The target is a peptidase M23 domain-containing protein from an Acidobacteriota bacterium.

Target sequence: MARIFPLKVKVDSYKSNYSCRFGAPRNDGRKHGGVDLAANVGADVFAVGDGVVVEAAGGFDKYGTSVIVPPMKRVGDFVEMGELIAKVGKQPGGTQLHLEMYDGTESGQFLQPGNLPYKRRGNIVDPTPFMDSWQPK

Starting antibody Fv, numbered sequentially along each chain: VH: EVQLVESGGGLVQPGGSLRLSCAASGYTFSDLVINWVRQAPGKGLEWVGWIEAIDGDTTYAADFKRRFTFSLDTSKSTAYLQMNSLRAEDTAVYYCAKLYSSDYSPIPRFDVWGQGTLVTVSS VL: DIQMTQSPSSLSASVGDRVTITCSASQDISKNLNWYQQKPGKAPKVLIYFADSLESGVPSRFSGSGSGTDFTLTISSLQPEDFATYYCQQSYDLPFTFGQGTKVEIK

This is the structural model for those sequences.
Amino acid sequence: MARIFPLKVKVDSYKSNYSCRFGAPRNDGRKHGGVDLAANVGADVFAVGDGVVVEAAGGFDKYGTSVIVPPMKRVGDFVEMGELIAKVGKQPGGTQLHLEMYDGTESGQFLQPGNLPYKRRGNIVDPTPFMDSWQPK
Amino acid sequence: EVQLVESGGGLVQPGGSLRLSCAASGYTFSDLVINWVRQAPGKGLEWVGWIEAIDGDTTYAADFKRRFTFSLDTSKSTAYLQMNSLRAEDTAVYYCAKLYSSDYSPIPRFDVWGQGTLVTVSS
Amino acid sequence: DIQMTQSPSSLSASVGDRVTITCSASQDISKNLNWYQQKPGKAPKVLIYFADSLESGVPSRFSGSGSGTDFTLTISSLQPEDFATYYCQQSYDLPFTFGQGTKVEIK
Repeated sequence: MARIFPLKVKVDSYKSNYSCRFGAPRNDGRKHGGVDLAANVGADVFAVGDGVVVEAAGGFDKYGTSVIVPPMKRVGDFVEMGELIAKVGKQPGGTQLHLEMYDGTESGQFLQPGNLPYKRRGNIVDPTPFMDSWQPK
Repeated sequence: EVQLVESGGGLVQPGGSLRLSCAASGYTFSDLVINWVRQAPGKGLEWVGWIEAIDGDTTYAADFKRRFTFSLDTSKSTAYLQMNSLRAEDTAVYYCAKLYSSDYSPIPRFDVWGQGTLVTVSS
Repeated sequence: DIQMTQSPSSLSASVGDRVTITCSASQDISKNLNWYQQKPGKAPKVLIYFADSLESGVPSRFSGSGSGTDFTLTISSLQPEDFATYYCQQSYDLPFTFGQGTKVEIK
């Protein structure tokens, strides 16, 4: 199935910047459960493929660590590959799109504090090969 | 109140071995990423590598991977640096240091350091 | 490996002077640069992280700037306790690497 990169600019941060890589260590004994794609505040985020929204954007903390989405995407909405689905929000420190990927159909919360090393659902996967494959040359 | 205390430094002949300790307190040990950084007399700082206390995962700078080994004793909240086949150029103060890395952005830095332990390799 | 070059290697200054130390990276490291202060016989202490962010408890006379390959540490009004050696360190890729240091001495 065809897929696209979720940003319109070439991004190397998920490989070239150590702390943006999948598996990079974090303060709480956790490993980074996704990749960080360096991007400016307000950068457009596009659907990587056809799909259904299963969670909507929301605040994570007072600094807006969530993706800020115009109020036109809700749980149950269909999206097409390449559709604008969100914008990169303001974040403390470096601004980025955090992307996690999961293999399969497990349900429930993504955060699982007991599932070391990522503290995520057990079907989490390294997004790097997919980012490499999807990024335009 | 995180504290790191190195010990085990001393005088050793070329070709010899030495094990350094980094005892940690004031923090959950399994949450730590313990780095080793050395400083030759009158010289700058050199990163040796780290061990992740959560699972024992190790990363070494290339020059040290063959001769230096990191390990843990979680019951003592202590990380170890085993140094083998020591050379005169390994003479340095060896520090252990805690990595700080947050989810908000890639801001890794060494926020807590031990006092250092001197290793002297001399015939 | 990413090579970090500091300038100058040493300088002499008086209390109250504005002091500027530079650090150059051998490749683009974005803002992934930290500054450390080290006094004789002591471990280094982080002053600045992410090029321009002040570590908690560090006096506001310290500031950092730069992105890409060229970075600057500034002490706006040098105090007696600031006589030390300063190191830059890139946190962009492994191995982490440090500049050779800049010793700040009293004139």

All structures and binding effects described here come from computer modelling rather than measurement.

## Round 1: H:L99

Replacing L with W at position H:99 was predicted to weaken binding, so the starting antibody remained the working design. (H: and L: mark the antibody's heavy and light chains; residues without a prefix belong to the target.)

In CDR-H3, H:L99 had only grazed Y18, P25 and N27. Tryptophan packed against Y18 and P25, and H:D31 gained contact with G29, but L:F96 lost its hold on Y18. The large indole may have crowded a neighbor away, a reminder that extra contact at one position can cost contact at another.

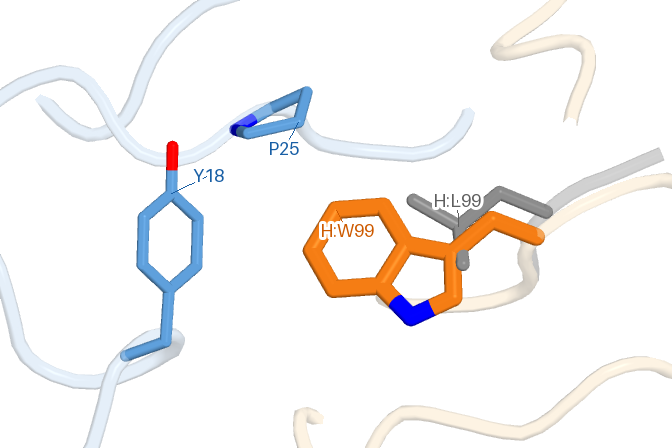
L to W at position H:99 beside target Y18 and P25, with the old side chain gray, the new one orange and target residues blue. In every panel, a dashed line is a polar contact in that particular model; some don't hold up in repeat predictions, and the text doesn't count them.

## Round 2: H:L99

With L to I at position H:99, predicted affinity decreased sharply, and leucine stayed. The light contacts with Y18, P25 and N27 gave way to a complex that could not be modelled with confidence. Isoleucine is the same size as leucine but branches closer to the backbone. Together with the tryptophan result, this suggested that shape mattered here more than hydrophobicity alone.

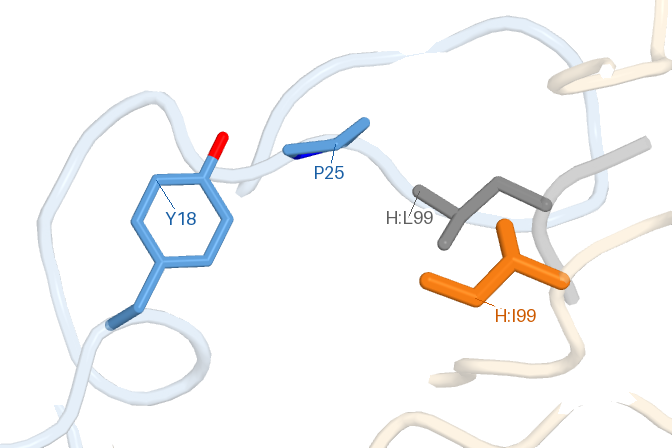
L to I at position H:99, near target Y18 and P25.

## Round 3: L:S91

S to Y at position L:91 was predicted to be strongly deleterious and was dropped. This CDR-L3 serine had sat at the margin of Y18, and the tyrosine variant yielded no reliable binding arrangement. There may have been no room for an aromatic ring, since a residue that hardly meets the target can still be tightly enclosed.

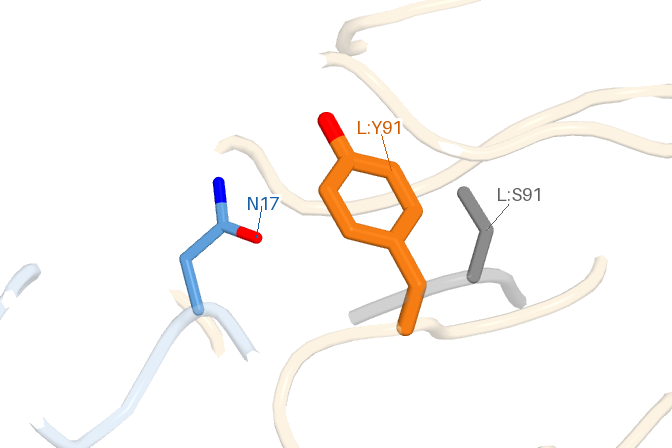
S to Y at position L:91, shown with target N17.

## Round 4: H:D57

D to L at position H:57 was predicted to be neutral, leaving the working design unchanged. The CDR-H2 aspartate had formed a salt bridge with K31, whereas uncharged leucine merely brushed it. H:E52 and H:D55 also paired with that lysine, which probably made this charge dispensable.

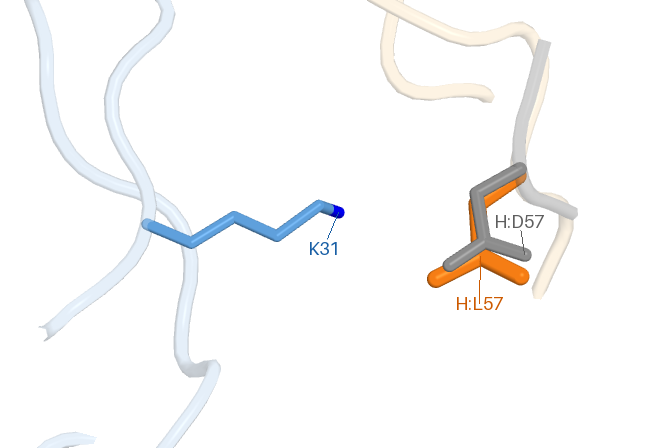
D to L at position H:57, next to target K31.

## Round 5: L:N32

The variant with N to L at position L:32 ranked far lower and was set aside. In CDR-L1, the asparagine had hydrogen-bonded to N17; with leucine, no dependable complex emerged. Leucine is roughly similar in size but its side chain cannot hydrogen-bond, so the likely lesson was that N17 favored a polar partner.

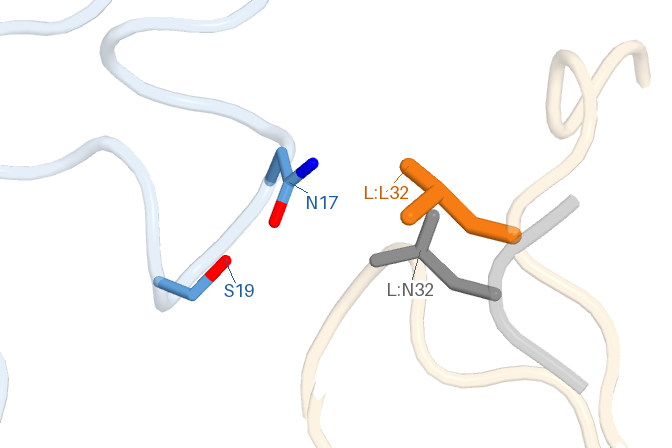
N to L at position L:32, with target N17 and S19.

## Round 6: H:P108

P to L at position H:108 was expected to enhance affinity, and it entered the working design. Both residues packed against S19, but contacts shifted elsewhere in CDR-H3. H:S101 settled against R26, while H:D103 traded its salt bridges with R26 and R30 for a backbone hydrogen bond to R30 and came near the like-charged D28. L:F96 also lost contact with Y18.

These mixed changes did not explain the gain. Removing proline's backbone constraint may have let the loop fit better.

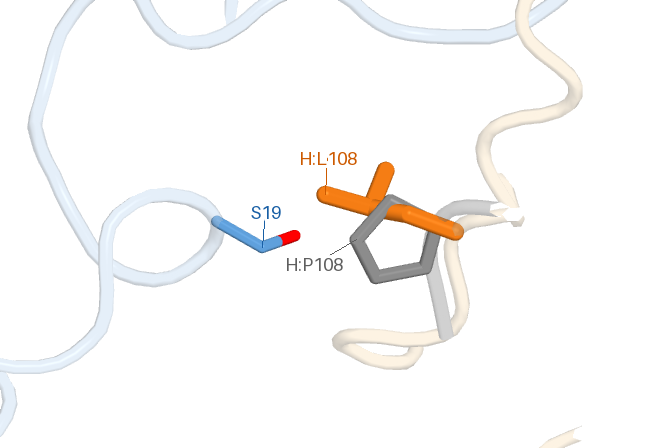
P to L at position H:108, against target S19.

## Round 7: L:F50

Predicted affinity was essentially unchanged by F to L at position L:50, so phenylalanine was retained. Either side chain in this CDR-L2 position rested on G93. H:D103 exchanged its backbone hydrogen bond to R30 for a salt bridge, and H:Y104 lost a backbone hydrogen bond to Q96. Covering the target's glycine apparently did not require an aromatic ring.

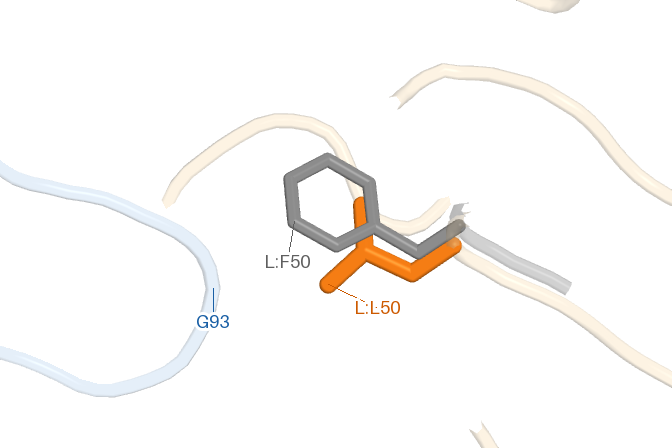
F to L at position L:50, beside target G93.

## Round 8: H:S101 and H:S105

S to A at position H:101 and S to G at position H:105 were together predicted to strengthen binding, and both were carried forward.

Alanine gave up serine's hydrogen bond to the P25 backbone but preserved the packing on R26 and the backbone hydrogen bonds with N27. At H:105, packing on G93 was replaced by faint contact with S19 and Q96. H:D103 again swapped its backbone bond to R30 for a salt bridge, and H:Y104 lost its bond to Q96, although those shifts had brought no gain in round 7. Smaller residues may have eased the loop's fit, but neither replacement could be credited alone.

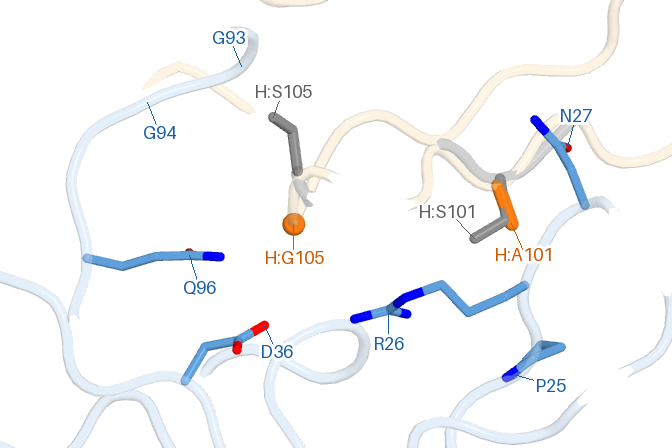
S to A at position H:101 and S to G at position H:105, among target P25, R26, N27, D36, G93, G94 and Q96.

## Round 9: L:Y92

After Y to S at position L:92, the design ranked about level with the working design, which kept tyrosine. That CDR-L3 residue had hydrogen-bonded to S16 and packed on S16 and N17. Serine lost the packing but bonded to the S16 backbone, and the backbone-to-backbone hydrogen bond with Y18 survived.

Elsewhere, H:D103 regained its R26 salt bridge and moved away from D28, while H:P106 met C20. The ring seemed expendable, though these gains may have offset its loss.

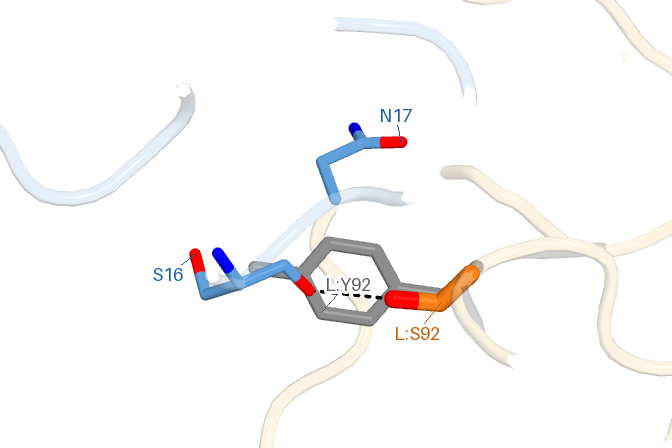
Y to S at position L:92, alongside target S16 and N17.

## Round 10: H:G105 and L:Y92

Combining G to S at position H:105 with Y to L at position L:92 was predicted to be neutral, and neither was adopted. The restored serine skimmed G94 as well as S19 and Q96. Leucine lost the hydrogen bond to S16 but still packed on S16 and N17.

Tyrosine, serine and leucine all maintained the backbone bond with Y18, suggesting that the main chain mattered most at L:92. The result also hinted that glycine at H:105 was unnecessary, although the paired replacements could have cancelled out.

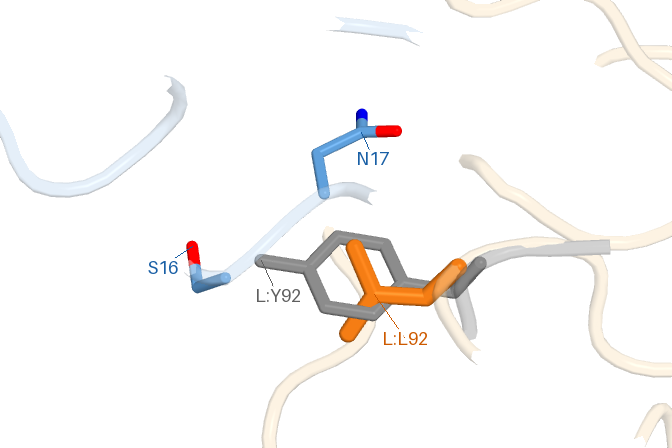
Y to L at position L:92, by target S16 and N17.

## Round 11: H:A101

A to P at position H:101 was expected to reduce affinity greatly, so alanine stayed. It had packed on R26 and bonded to N27 through its backbone, while the proline variant could not be placed confidently on the target. Proline lacks a backbone NH and restricts loop geometry, either of which could have disrupted the pairing with N27.

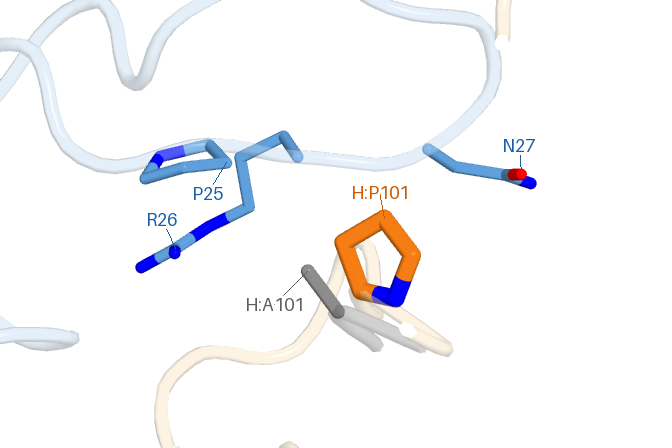
A to P at position H:101, near target P25, R26 and N27.

## Round 12: H:A101

A steep decrease in predicted affinity followed A to K at position H:101, and this replacement was discarded. No trustworthy model remained to compare with alanine's R26 and N27 contacts. Lysine retains the backbone NH, so its length, or its positive charge near R26, was the more plausible problem. Only small serine and alanine had been accommodated here.

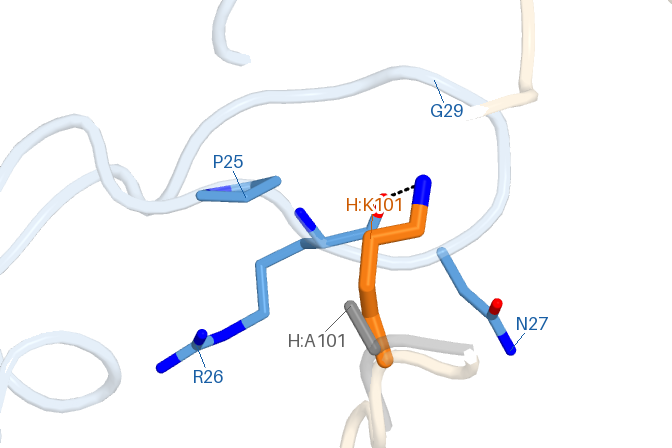
A to K at position H:101, with target P25, R26, N27 and G29.

## Round 13: H:D31

D to S at position H:31 made no appreciable difference to predicted affinity and was not kept. The CDR-H1 aspartate had packed on D28 and G29. Serine still touched D28 and formed hydrogen bonds with the backbones of both. H:Y27 also bonded to D28, H:L99 and H:A101 packed on P25, and H:D103 drew away from D28.

However, H:Y100 lost its packing on N27, and H:A101 lost a hydrogen bond to it. Gains around D28 and P25 may have been balanced by losses at N27.

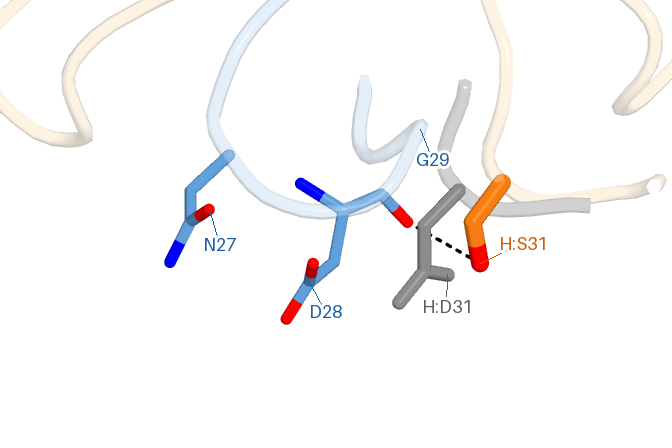
D to S at position H:31, facing target N27, D28 and G29.

## Round 14: H:L108

Predicted affinity increased with L to M at position H:108, which joined the working design. Leucine had packed only on S19, whereas methionine also reached Y18 and P25. H:D103 gained packing and a salt bridge with R26 and no longer lay close to D28. Methionine's flexible, unbranched side chain probably reached nonpolar surface that proline and leucine had missed.

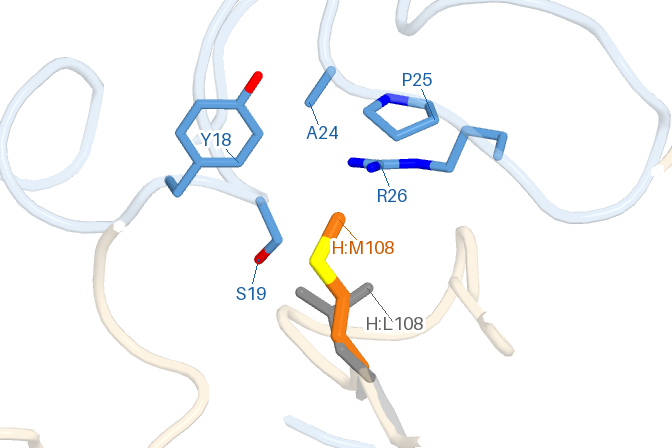
L to M at position H:108, amid target Y18, S19, A24, P25 and R26.

## The final design

The best design overall came from round 14: VH: EVQLVESGGGLVQPGGSLRLSCAASGYTFSDLVINWVRQAPGKGLEWVGWIEAIDGDTTYAADFKRRFTFSLDTSKSTAYLQMNSLRAEDTAVYYCAKLYASDYGPIMRFDVWGQGTLVTVSS VL: DIQMTQSPSSLSASVGDRVTITCSASQDISKNLNWYQQKPGKAPKVLIYFADSLESGVPSRFSGSGSGTDFTLTISSLQPEDFATYYCQQSYDLPFTFGQGTKVEIK

It differed from the start by S to A at position H:101, S to G at position H:105 and P to M at position H:108, all in CDR-H3. It ranked far higher than the starting antibody, and its predicted interface was moderately confident.

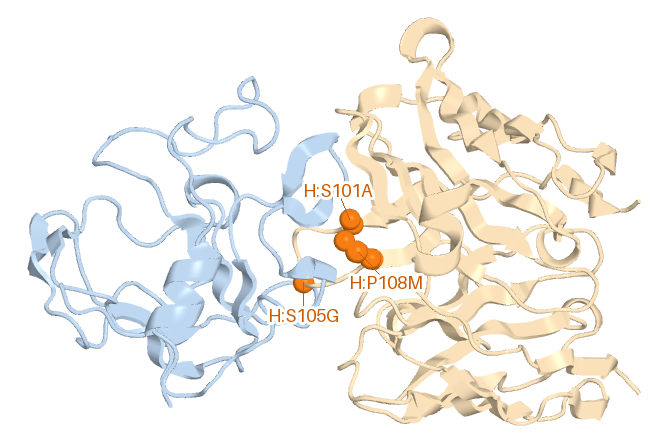
The whole final complex, with the target pale blue, the antibody pale orange and side chains that differ from the start as orange spheres.

## What the target wants from a binder

The predictions favored nonpolar packing around Y18 and P25, supplied by H:W50, H:L99, L:L94 and H:M108. Methionine was the best residue tried at H:108, and leucine at H:99. They also favored a small residue at H:101, with its backbone free to pair with N27, and asparagine at L:32 opposite N17.

Acidic residues met the target's basic ones: H:D103 with R26 and R30, H:E52 and H:D55 with K31, and L:D93 with R21. Like H:W50 and L:L94, these were never replaced, so their importance was inferred from contacts alone. H:31, H:57, L:50 and L:92 tolerated the alternatives tried, with L:92 always keeping its backbone bond to Y18.

The predictions argued against tryptophan or isoleucine at H:99, proline or lysine at H:101, tyrosine at L:91 and leucine at L:32.